User: The target is arsenate reductase from Bacteroidota, possibly just one domain of it, and the starting binder is a nanobody. I number each chain sequentially along the sequence shown, not by an antibody scheme.
Target sequence: MITLLHNPACSKSSCAMDYSLQFPGLAIQTRWYVQDPLSKTELQELVQKLQLPAREIVRITEKDFIAQFGTETLDEETYLDILVQQPQFLQRPILIDGNTAFIGRPPELILDYLSAKAQA
Starting nanobody: QVQLQESGGGLVQAGGSLRLSCAASGRTSSIRVMGWFRQAPGKEREFVAAVNWRRGNTYNADSVKGRFTISRDNAKNTVSLQMNSLKPEDTAVYYCAAVSRSPDSDDYSSYWGQGTQVTVSS

This is the structural model for those sequences.
């Protein structure tokens, strides 16, 4: 089961699309991470799968984020607590496949991964 | 399993209003989010609005902010979409959607209604 962390309210090209229509042979489920936020445990597991600092999964350059939290580096737990309370700040898109995950930036990384998975 | 049934679609003049409703039945205690998508002819299906079932937070696409209001009735397992100041570009088939979580796992399931036509004449 592949999980795509997606915000359906986002129309920007940098956001994920519903790729299940393009890959009907793959088991893809979409988590609407803003409308159905990840718990702190889910975020901790995500950071482990990504093998990145928590800062890397936060949209720290967004104007609204900077207005609330500034530009200085915060503690790991603080970033996760922010994402629990304000899931709109989660970096996207993110693909999870079992014990692995990655951030799809540029977006072609998502399509390349799914294409390779469909060939296997 | 969750079954979704839309109602309230129809023909309306530009500037008018319409209210869509979606009733959920079946295993409704597992619902986490309900919302609306739409698909216009020749276009991909797009998000319109959603509500978090337990917290009540609502979310709208930018194209409908200020004009559409989503609301829930947890007792009736119903979500409604109040559509005001309708424009011809709002013409589409509107789909109700729900996301549920299995009680025995962390897997999420999506459910979709059959759609209801909304046509906005100029």
């Amino acid at each position: 089961m592949i999980t795509l962390l997606h915000n359906p309210a986002c129309s920007k090209s940098s956001c994920a699309m519903d790729y299940s229509l393009q890959f009907p042979g793959l088991a893809i489920q979409t988590r609407w991470y803003v409308q159905d936020p990840l718990s702190k445990t889910e975020l901790q597991e995500l950071v482990q799968k990504l093998q990145l600092p928590a800062r890397e999964i936060v949209r720290i350059t967004e104007k609204d984020f900077i207005a609330q939290f500034g530009t200085e580096t915060l503690d790991e737990e603080t970033y996760l607590d922010i994402l629990v309370q304000q899931p709109q700040f989660l970096q996207r898109p993110i693909l999870i496949d079992g014990n692995t995950a990655f951030i799809g930036r540029p977006p072609e990384l998502i399509l390349d991964y799914l294409s390779a998975k469909a060939q296997a | 399993q969750v079954q979704l049934q839309e109602s309230g679609g129809g023909l309306v003049q530009a500037g008018g209003s319409l209210r869509l409703s979606c009733a959920a039945s079946g295993r409704t205690s597992s619902i986490r989010v309900m919302g609306w998508f739409r698909q216009a002819p020749g276009k991909e299906r797009e998000f319109v609005a959603a509500v978090n079932w337990r917290r009540g937070n609502t979310y709208n696409a930018d194209s409908v902010k200020g004009r559409f209001t989503i609301s829930r009735d947890n007792a009736k397992n119903t979500v409604s979409l109040q559509m005001n100041s309708l424009k011809p570009e709002d013409t589409a088939v509107y789909y109700c959607a729900a996301v549920s979580r299995s009680p025995d796992s962390d897997d999420y399931s999506s459910y979709w209604g059959q759609g209801t036509q909304v046509t906005v004449s100029s």
What does the binding site look like?

Reply: The site centres on a target strand, Gln29 to Trp32, flanked by loops holding Met1, Pro8, Ala9, Asp18 and Val34 to Pro37, with Glu42 on a nearby helix. It mixes a broad aromatic (Trp32), a positive charge (Arg31) and several acids (Asp18, Asp36, Glu42). In the starting model, the nanobody's Phe37 and Phe47 cover Pro8, with Trp32 and Ala9 beside it, while its Arg32 forms a salt bridge with target Asp36. The structures and every effect on binding come from a structure prediction model's scoring of the interface; none is measured.

User: The first round combines Tyr59Trp in CDR2 with Ser110Gln in CDR3. What is the predicted net effect on binding?

Reply: A net gain in predicted binding, so Trp59 and Gln110 carry forward in the new incumbent. Tyr59 lies against target Val34 and Gln35, and its side chain hydrogen-bonds to the backbone of Val34. Trp59 keeps the packing but loses that bond. Ser110 has no lasting contact, whereas Gln110 lightly touches Asp18, Thr30 and Trp32. The binder's Tyr108 also gains a hydrogen bond to Asp36. The longer side chain at 110 may help, but the two substitutions can't be separated here.

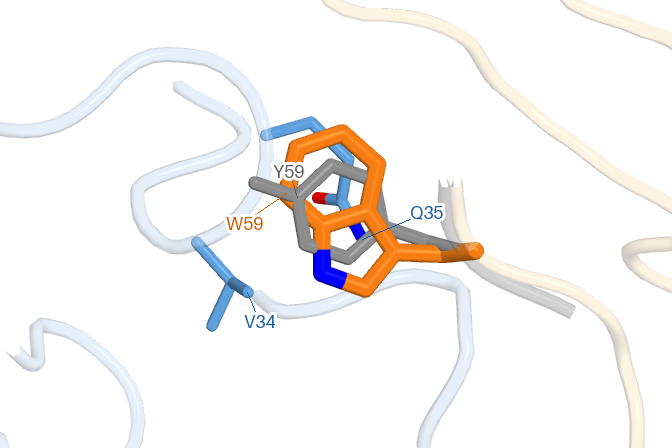
Binder substitution Tyr59Trp, old side chain in gray and new one in orange, near target Val34 and Gln35 in blue. Only one of the repeated predictions is pictured each time, with dashes for its possible hydrogen bonds; the text counts only contacts that most of the models share.

User: Next come Trp59Thr, Arg101Glu and Tyr108Asp, the last two in CDR3. Is this predicted to be a worse binder than the incumbent?

Reply: Yes, it is predicted to bind far worse, and the incumbent stays. There, Trp59 covers Val34 and Gln35, and Arg101 forms a salt bridge with target Glu42. Tyr108 bonds to Gln29 through its backbone, reaches Arg31 and Asp36 with side-chain hydrogen bonds, and lies against all three. The model can't place the variant reliably, so no replacement contacts can be read. Glu101 would put a negative charge where a positive one met Glu42, a likely contributor, though the three changes share the blame.

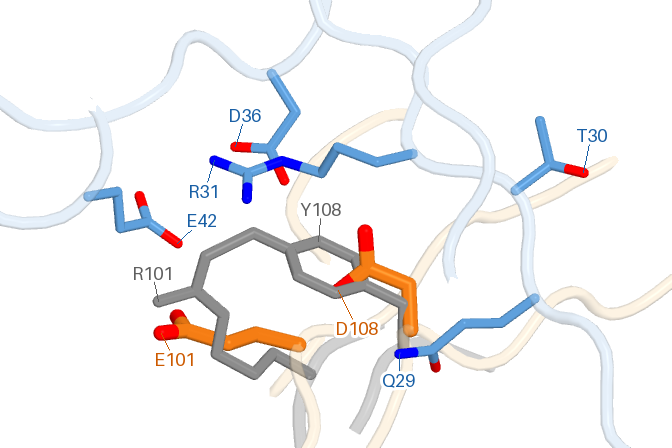
Binder substitutions Tyr108Asp and Arg101Glu, laid onto the earlier design's pose, near target Gln29, Thr30, Arg31, Asp36 and Glu42.

User: Now a single substitution, Gln110Ile in CDR3. Does it bring about stronger predicted binding than the incumbent's?

Reply: No, predicted binding weakens, and by a large margin, so Gln110 stays. Gln110 makes only light contact with target Asp18, Thr30 and Trp32, and with Ile110 the model finds no dependable placement at all. Isoleucine can't form side-chain hydrogen bonds, which may suit this partly polar spot poorly. Even so, such light contacts don't explain so large a drop.

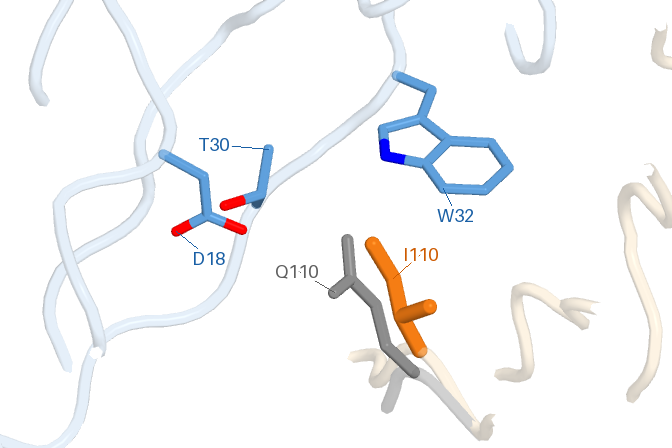
Binder substitution Gln110Ile, laid onto the earlier design's pose, near target Asp18, Thr30 and Trp32.

User: Asp107Gly, also in CDR3, is tried alone. What is the net effect on predicted binding?

Reply: No net effect is predicted, and the incumbent is kept. Asp107 grazes target Met1 and Gln29; Gly107 still grazes Gln29 but loses Met1. Removing the whole side chain costs almost nothing in the model, which suggests that it contributes little here.

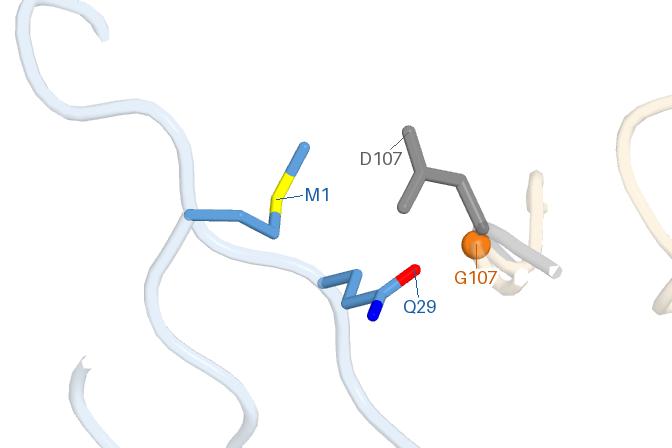
Binder substitution Asp107Gly near target Met1 and Gln29.

User: Back in CDR2, Trp59Gln is made alone. Is the result a worse binder than the incumbent, by prediction?

Reply: Yes, it is predicted to bind far worse, so Trp59 stays. Trp59 lies flat enough a surface against target Val34 and Gln35 to keep both covered, while the Gln59 variant has no trustworthy placement. Glutamine is smaller and not aromatic, so lost packing surface is the likely reason.

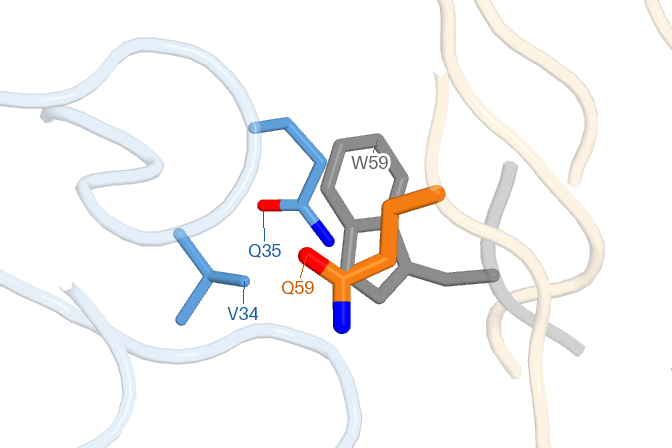
Binder substitution Trp59Gln near target Val34 and Gln35.

User: The next round joins three CDR3 substitutions: Ala97Ser, Arg101Phe and Asp107Asn. Does this give stronger predicted binding than the incumbent's?

Reply: No, binding is predicted to weaken greatly, and the incumbent stands. Ala97 lightly touches target Trp32, Asp107 grazes Met1 and Gln29, and Arg101 holds its salt bridge with Glu42 despite sitting near the like-charged Arg31. None of these contacts can be traced in the variant, whose placement is unreliable. Phe101 has no charge to offer Glu42, which may matter, but the round doesn't isolate it.

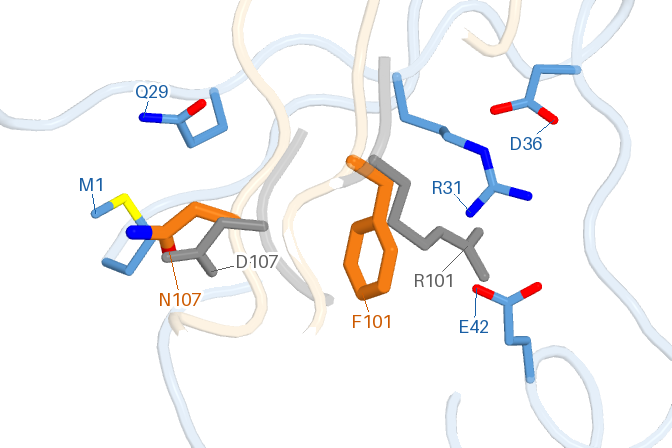
Binder substitutions Asp107Asn and Arg101Phe near target Met1, Gln29, Arg31, Asp36 and Glu42.

User: Val99Leu, Ser100Ala and Asp107Glu come together, all in CDR3. What is the net effect on predicted binding?

Reply: A net gain is predicted, so Leu99, Ala100 and Glu107 join the incumbent. The direct contacts hardly change: residue 99 still rests on target Trp32, residue 100 still has no lasting contact, and residue 107 still grazes Met1 and Gln29. Elsewhere, binder Asp106 gains a backbone hydrogen bond to Gln29, and binder Arg32 is no longer crowded against the like-charged Arg31. Those shifts may account for the gain, but no one substitution can claim it.

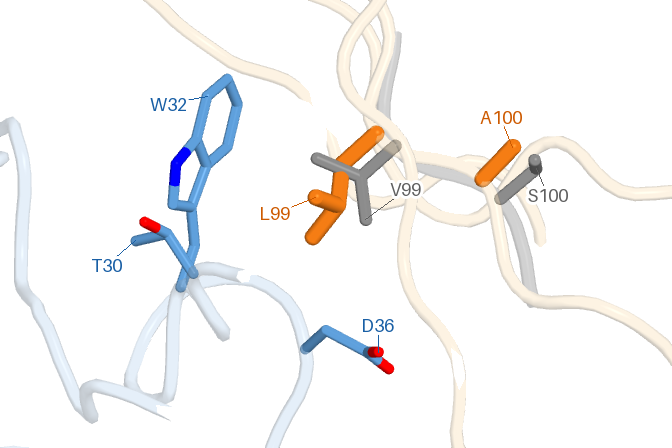
Binder substitutions Val99Leu and Ser100Ala near target Thr30, Trp32 and Asp36.

User: Asp106Asn follows alone in CDR3. Is this a worse binder than the incumbent, by prediction?

Reply: No, it is predicted to bind better, and Asn106 carries forward. Asp106 has that backbone hydrogen bond to target Gln29, while Asn106 keeps only a light touch there. Tyr108 now also lies against Asp36. These contacts don't clearly explain the gain. The substitution removes a negative charge, which may ease the fit near a site with several acids.

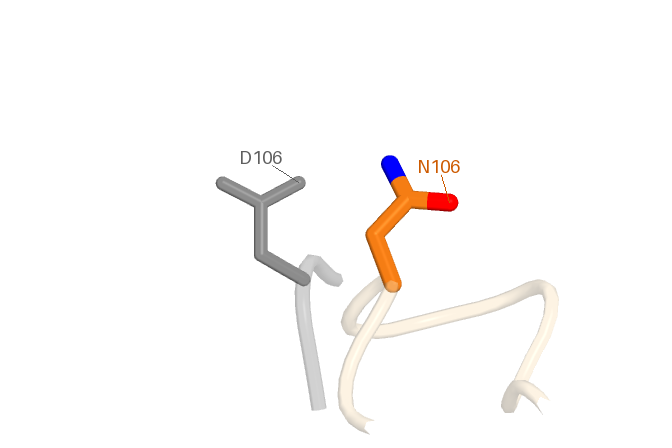
Binder substitution Asp106Asn, with no target residue close enough to be drawn.

User: Now Leu99Ile, Arg101Tyr and Tyr108Arg, again all in CDR3. Does the set bring about stronger predicted binding than the incumbent's?

Reply: No, binding is predicted to weaken, and the incumbent is unchanged. Ile99 still covers target Trp32, as Leu99 does. Tyr101 makes no lasting contact, so Arg101's salt bridge with Glu42 is gone. Arg108 gains a salt bridge with Asp36, but it loses Tyr108's backbone bond to Gln29 and its side-chain bonds to Arg31 and Asp36. It also sits close to Arg31, where like charges probably offset some of the benefit.

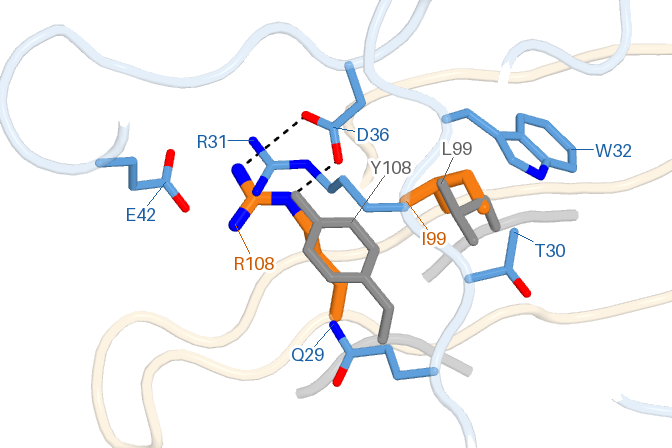
Binder substitutions Tyr108Arg and Leu99Ile near target Gln29, Thr30, Arg31, Trp32, Asp36 and Glu42.

User: Val33His in CDR1 is combined with Trp59Tyr and Tyr108Arg. What is the net effect on predicted binding?

Reply: A large net loss is predicted, so all three substitutions are dropped. In the incumbent, Val33 nestles against target Trp32 and Gln35, Trp59 covers Val34 and Gln35, and Tyr108 engages Gln29, Arg31 and Asp36. The variant has no reliable placement to compare. Arg108 again brings positive charge towards Arg31, a plausible part of the problem, but His33 and Tyr59 change at the same time.

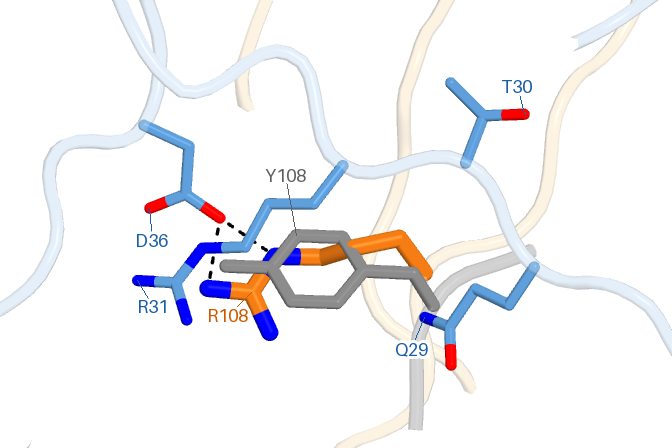
Binder substitution Tyr108Arg near target Gln29, Thr30, Arg31 and Asp36.

User: The next set is Arg32Ile in CDR1 with Ala97Glu and Glu107Asp in CDR3. Is it a worse binder than the incumbent, by prediction?

Reply: Yes, it is predicted to bind far worse, and the incumbent remains. Arg32 lies against target Asp36 and forms a salt bridge with it; Ala97 only brushes Trp32, and Glu107 grazes Met1 and Gln29. No dependable contacts survive in the variant's model. Ile32 can't make a salt bridge, which is a likely cost, though Glu97 also adds a bulky charge and may share the blame.

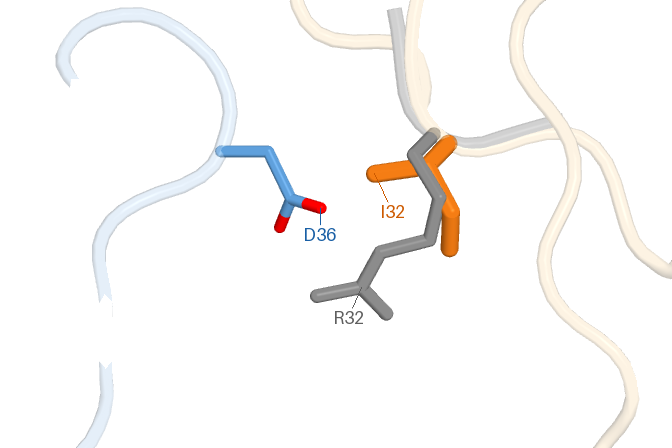
Binder substitution Arg32Ile near target Asp36.

User: Trp59Tyr, Leu99His and Glu107Asp are made together. Does this bring about stronger predicted binding than the incumbent's?

Reply: Yes, stronger binding is predicted, so Tyr59, His99 and Asp107 enter the incumbent. Tyr59 covers Val34 and Gln35 just as Trp59 does, and Asp107 grazes the same residues as Glu107. The clearest new contacts belong to His99: besides Trp32, it now lies against Arg31 and Asp36 and hydrogen-bonds to Asp36. Gln110's side chain also gains a hydrogen bond to the backbone of Thr30. In exchange, Arg101 loses its salt bridge with Glu42 and Tyr108 its bond to Asp36. His99, both aromatic and polar, probably suits this mixed patch, but the round doesn't prove it.

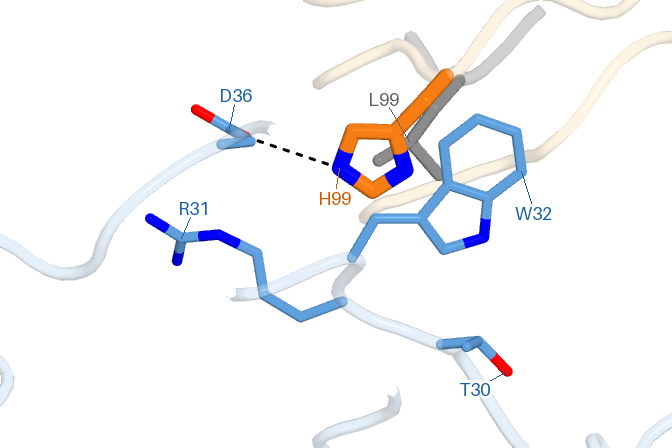
Binder substitution Leu99His near target Thr30, Arg31, Trp32 and Asp36.

User: From there, Arg32Phe, Asp107Tyr and Tyr108Gln are combined. What is the net effect on predicted binding?

Reply: A large net loss is predicted, and the incumbent holds. Phe32 still rests on target Asp36 but can't keep Arg32's salt bridge. Tyr107 gains packing against Met1. Gln108 keeps the backbone bond to Gln29 and bonds to Thr30's backbone, yet gives up Tyr108's contacts with Arg31. His99 loses Asp36, and Gln110 loses its bond to Thr30. Arg101 forms a new salt bridge with Asp36, which evidently doesn't compensate. Losing the charge at 32 is a likely cause among several.

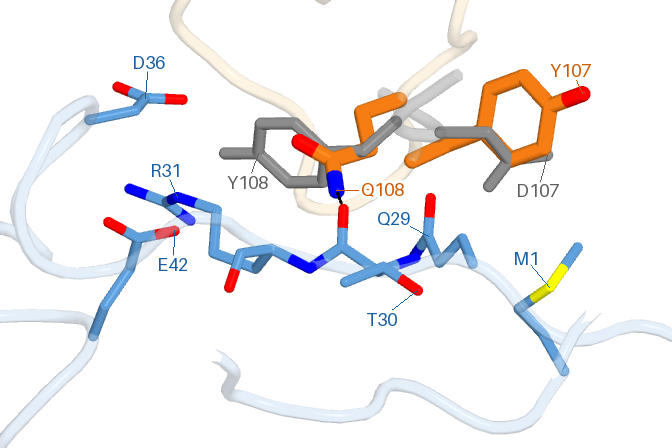
Binder substitutions Tyr108Gln and Asp107Tyr near target Met1, Gln29, Thr30, Arg31, Asp36 and Glu42.

User: Tyr108Phe is tried alone. Is it a worse binder than the incumbent, by prediction?

Reply: No, it is predicted to bind about the same, so the incumbent keeps Tyr108. Phe108 retains the backbone hydrogen bond to target Gln29 and lies against Gln29 and Arg31. Only the side-chain hydrogen bond to Arg31 disappears. The aromatic ring therefore seems to matter more here than the hydroxyl.

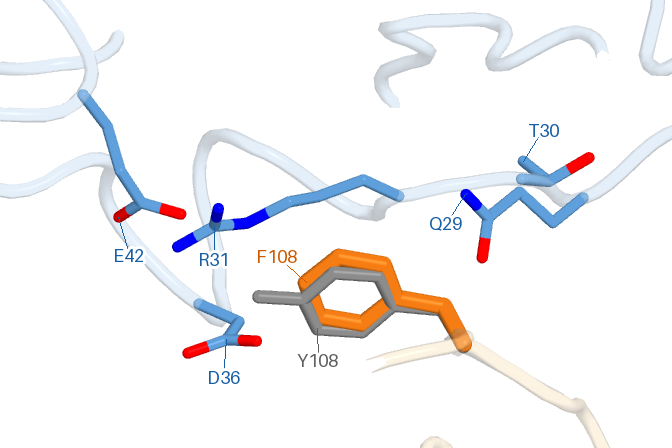
Binder substitution Tyr108Phe near target Gln29, Thr30, Arg31, Asp36 and Glu42.

User: His99Ser and Tyr108Ile are paired in CDR3. Does the pair bring about stronger predicted binding than the incumbent's?

Reply: No, binding is predicted to weaken, and the incumbent stays. Ser99 still meets target Trp32 but loses His99's contacts with Arg31 and Asp36, including the hydrogen bond. Ile108 keeps the backbone bond to Gln29 and nothing else. Both positions lose an aromatic ring, which probably explains the drop, though their shares can't be separated.

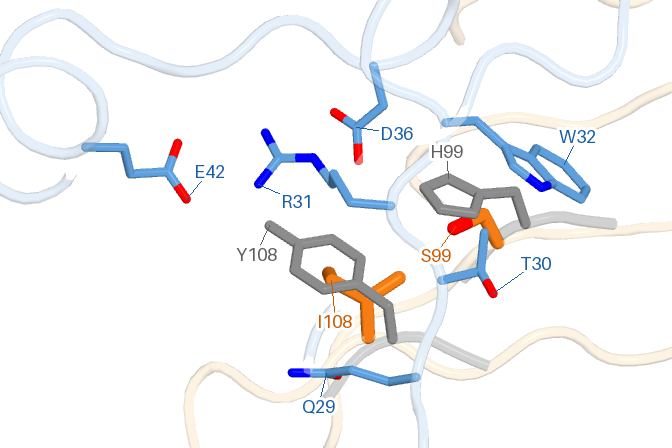
Binder substitutions Tyr108Ile and His99Ser near target Gln29, Thr30, Arg31, Trp32, Asp36 and Glu42.

User: Which design is the overall best, and what does this target want from a binder?

Reply: The best is the incumbent set by the round that introduced His99. It differs from the start by Val99His, Ser100Ala, Asp106Asn and Ser110Gln, and is predicted to bind far better.
Final nanobody: QVQLQESGGGLVQAGGSLRLSCAASGRTSSIRVMGWFRQAPGKEREFVAAVNWRRGNTYNADSVKGRFTISRDNAKNTVSLQMNSLKPEDTAVYYCAAHARSPDSNDYSQYWGQGTQVTVSS

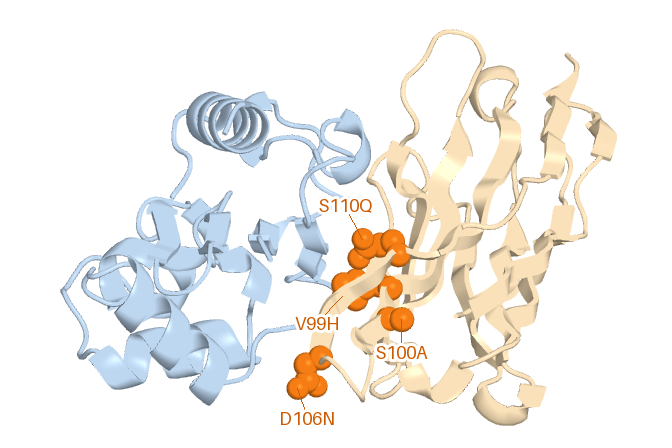
The whole final complex, target in pale blue and binder in pale orange, with side chains that differ from the start as orange spheres.

User: What should I carry into the next design?

Reply: The predictions favor a broad aromatic at binder position 59, against target Val34 and Gln35: tyrosine and tryptophan both serve, while glutamine alone is very costly. Position 108 favors tyrosine or phenylalanine beside Arg31; arginine, aspartate, glutamine and isoleucine appear only in losing combinations. At 99, facing Trp32, valine and leucine work, and histidine looks best because it can also reach Asp36, though it arrives with other changes.

Position 110 favors glutamine over isoleucine, and 106 favors asparagine over aspartate. Arginine at 32 is worth keeping for its salt bridge with Asp36, and Val33 for its cover of Trp32, although both were only replaced in mixed sets. Arg101 is less certain: its replacements all sit in losing sets, yet the final model shows it without a lasting contact. Position 107 looks tolerant, since even glycine there changes little. Above all, avoid giving up aromatic surface at 59 and 108, and be wary of placing positive charge at 108, close to Arg31.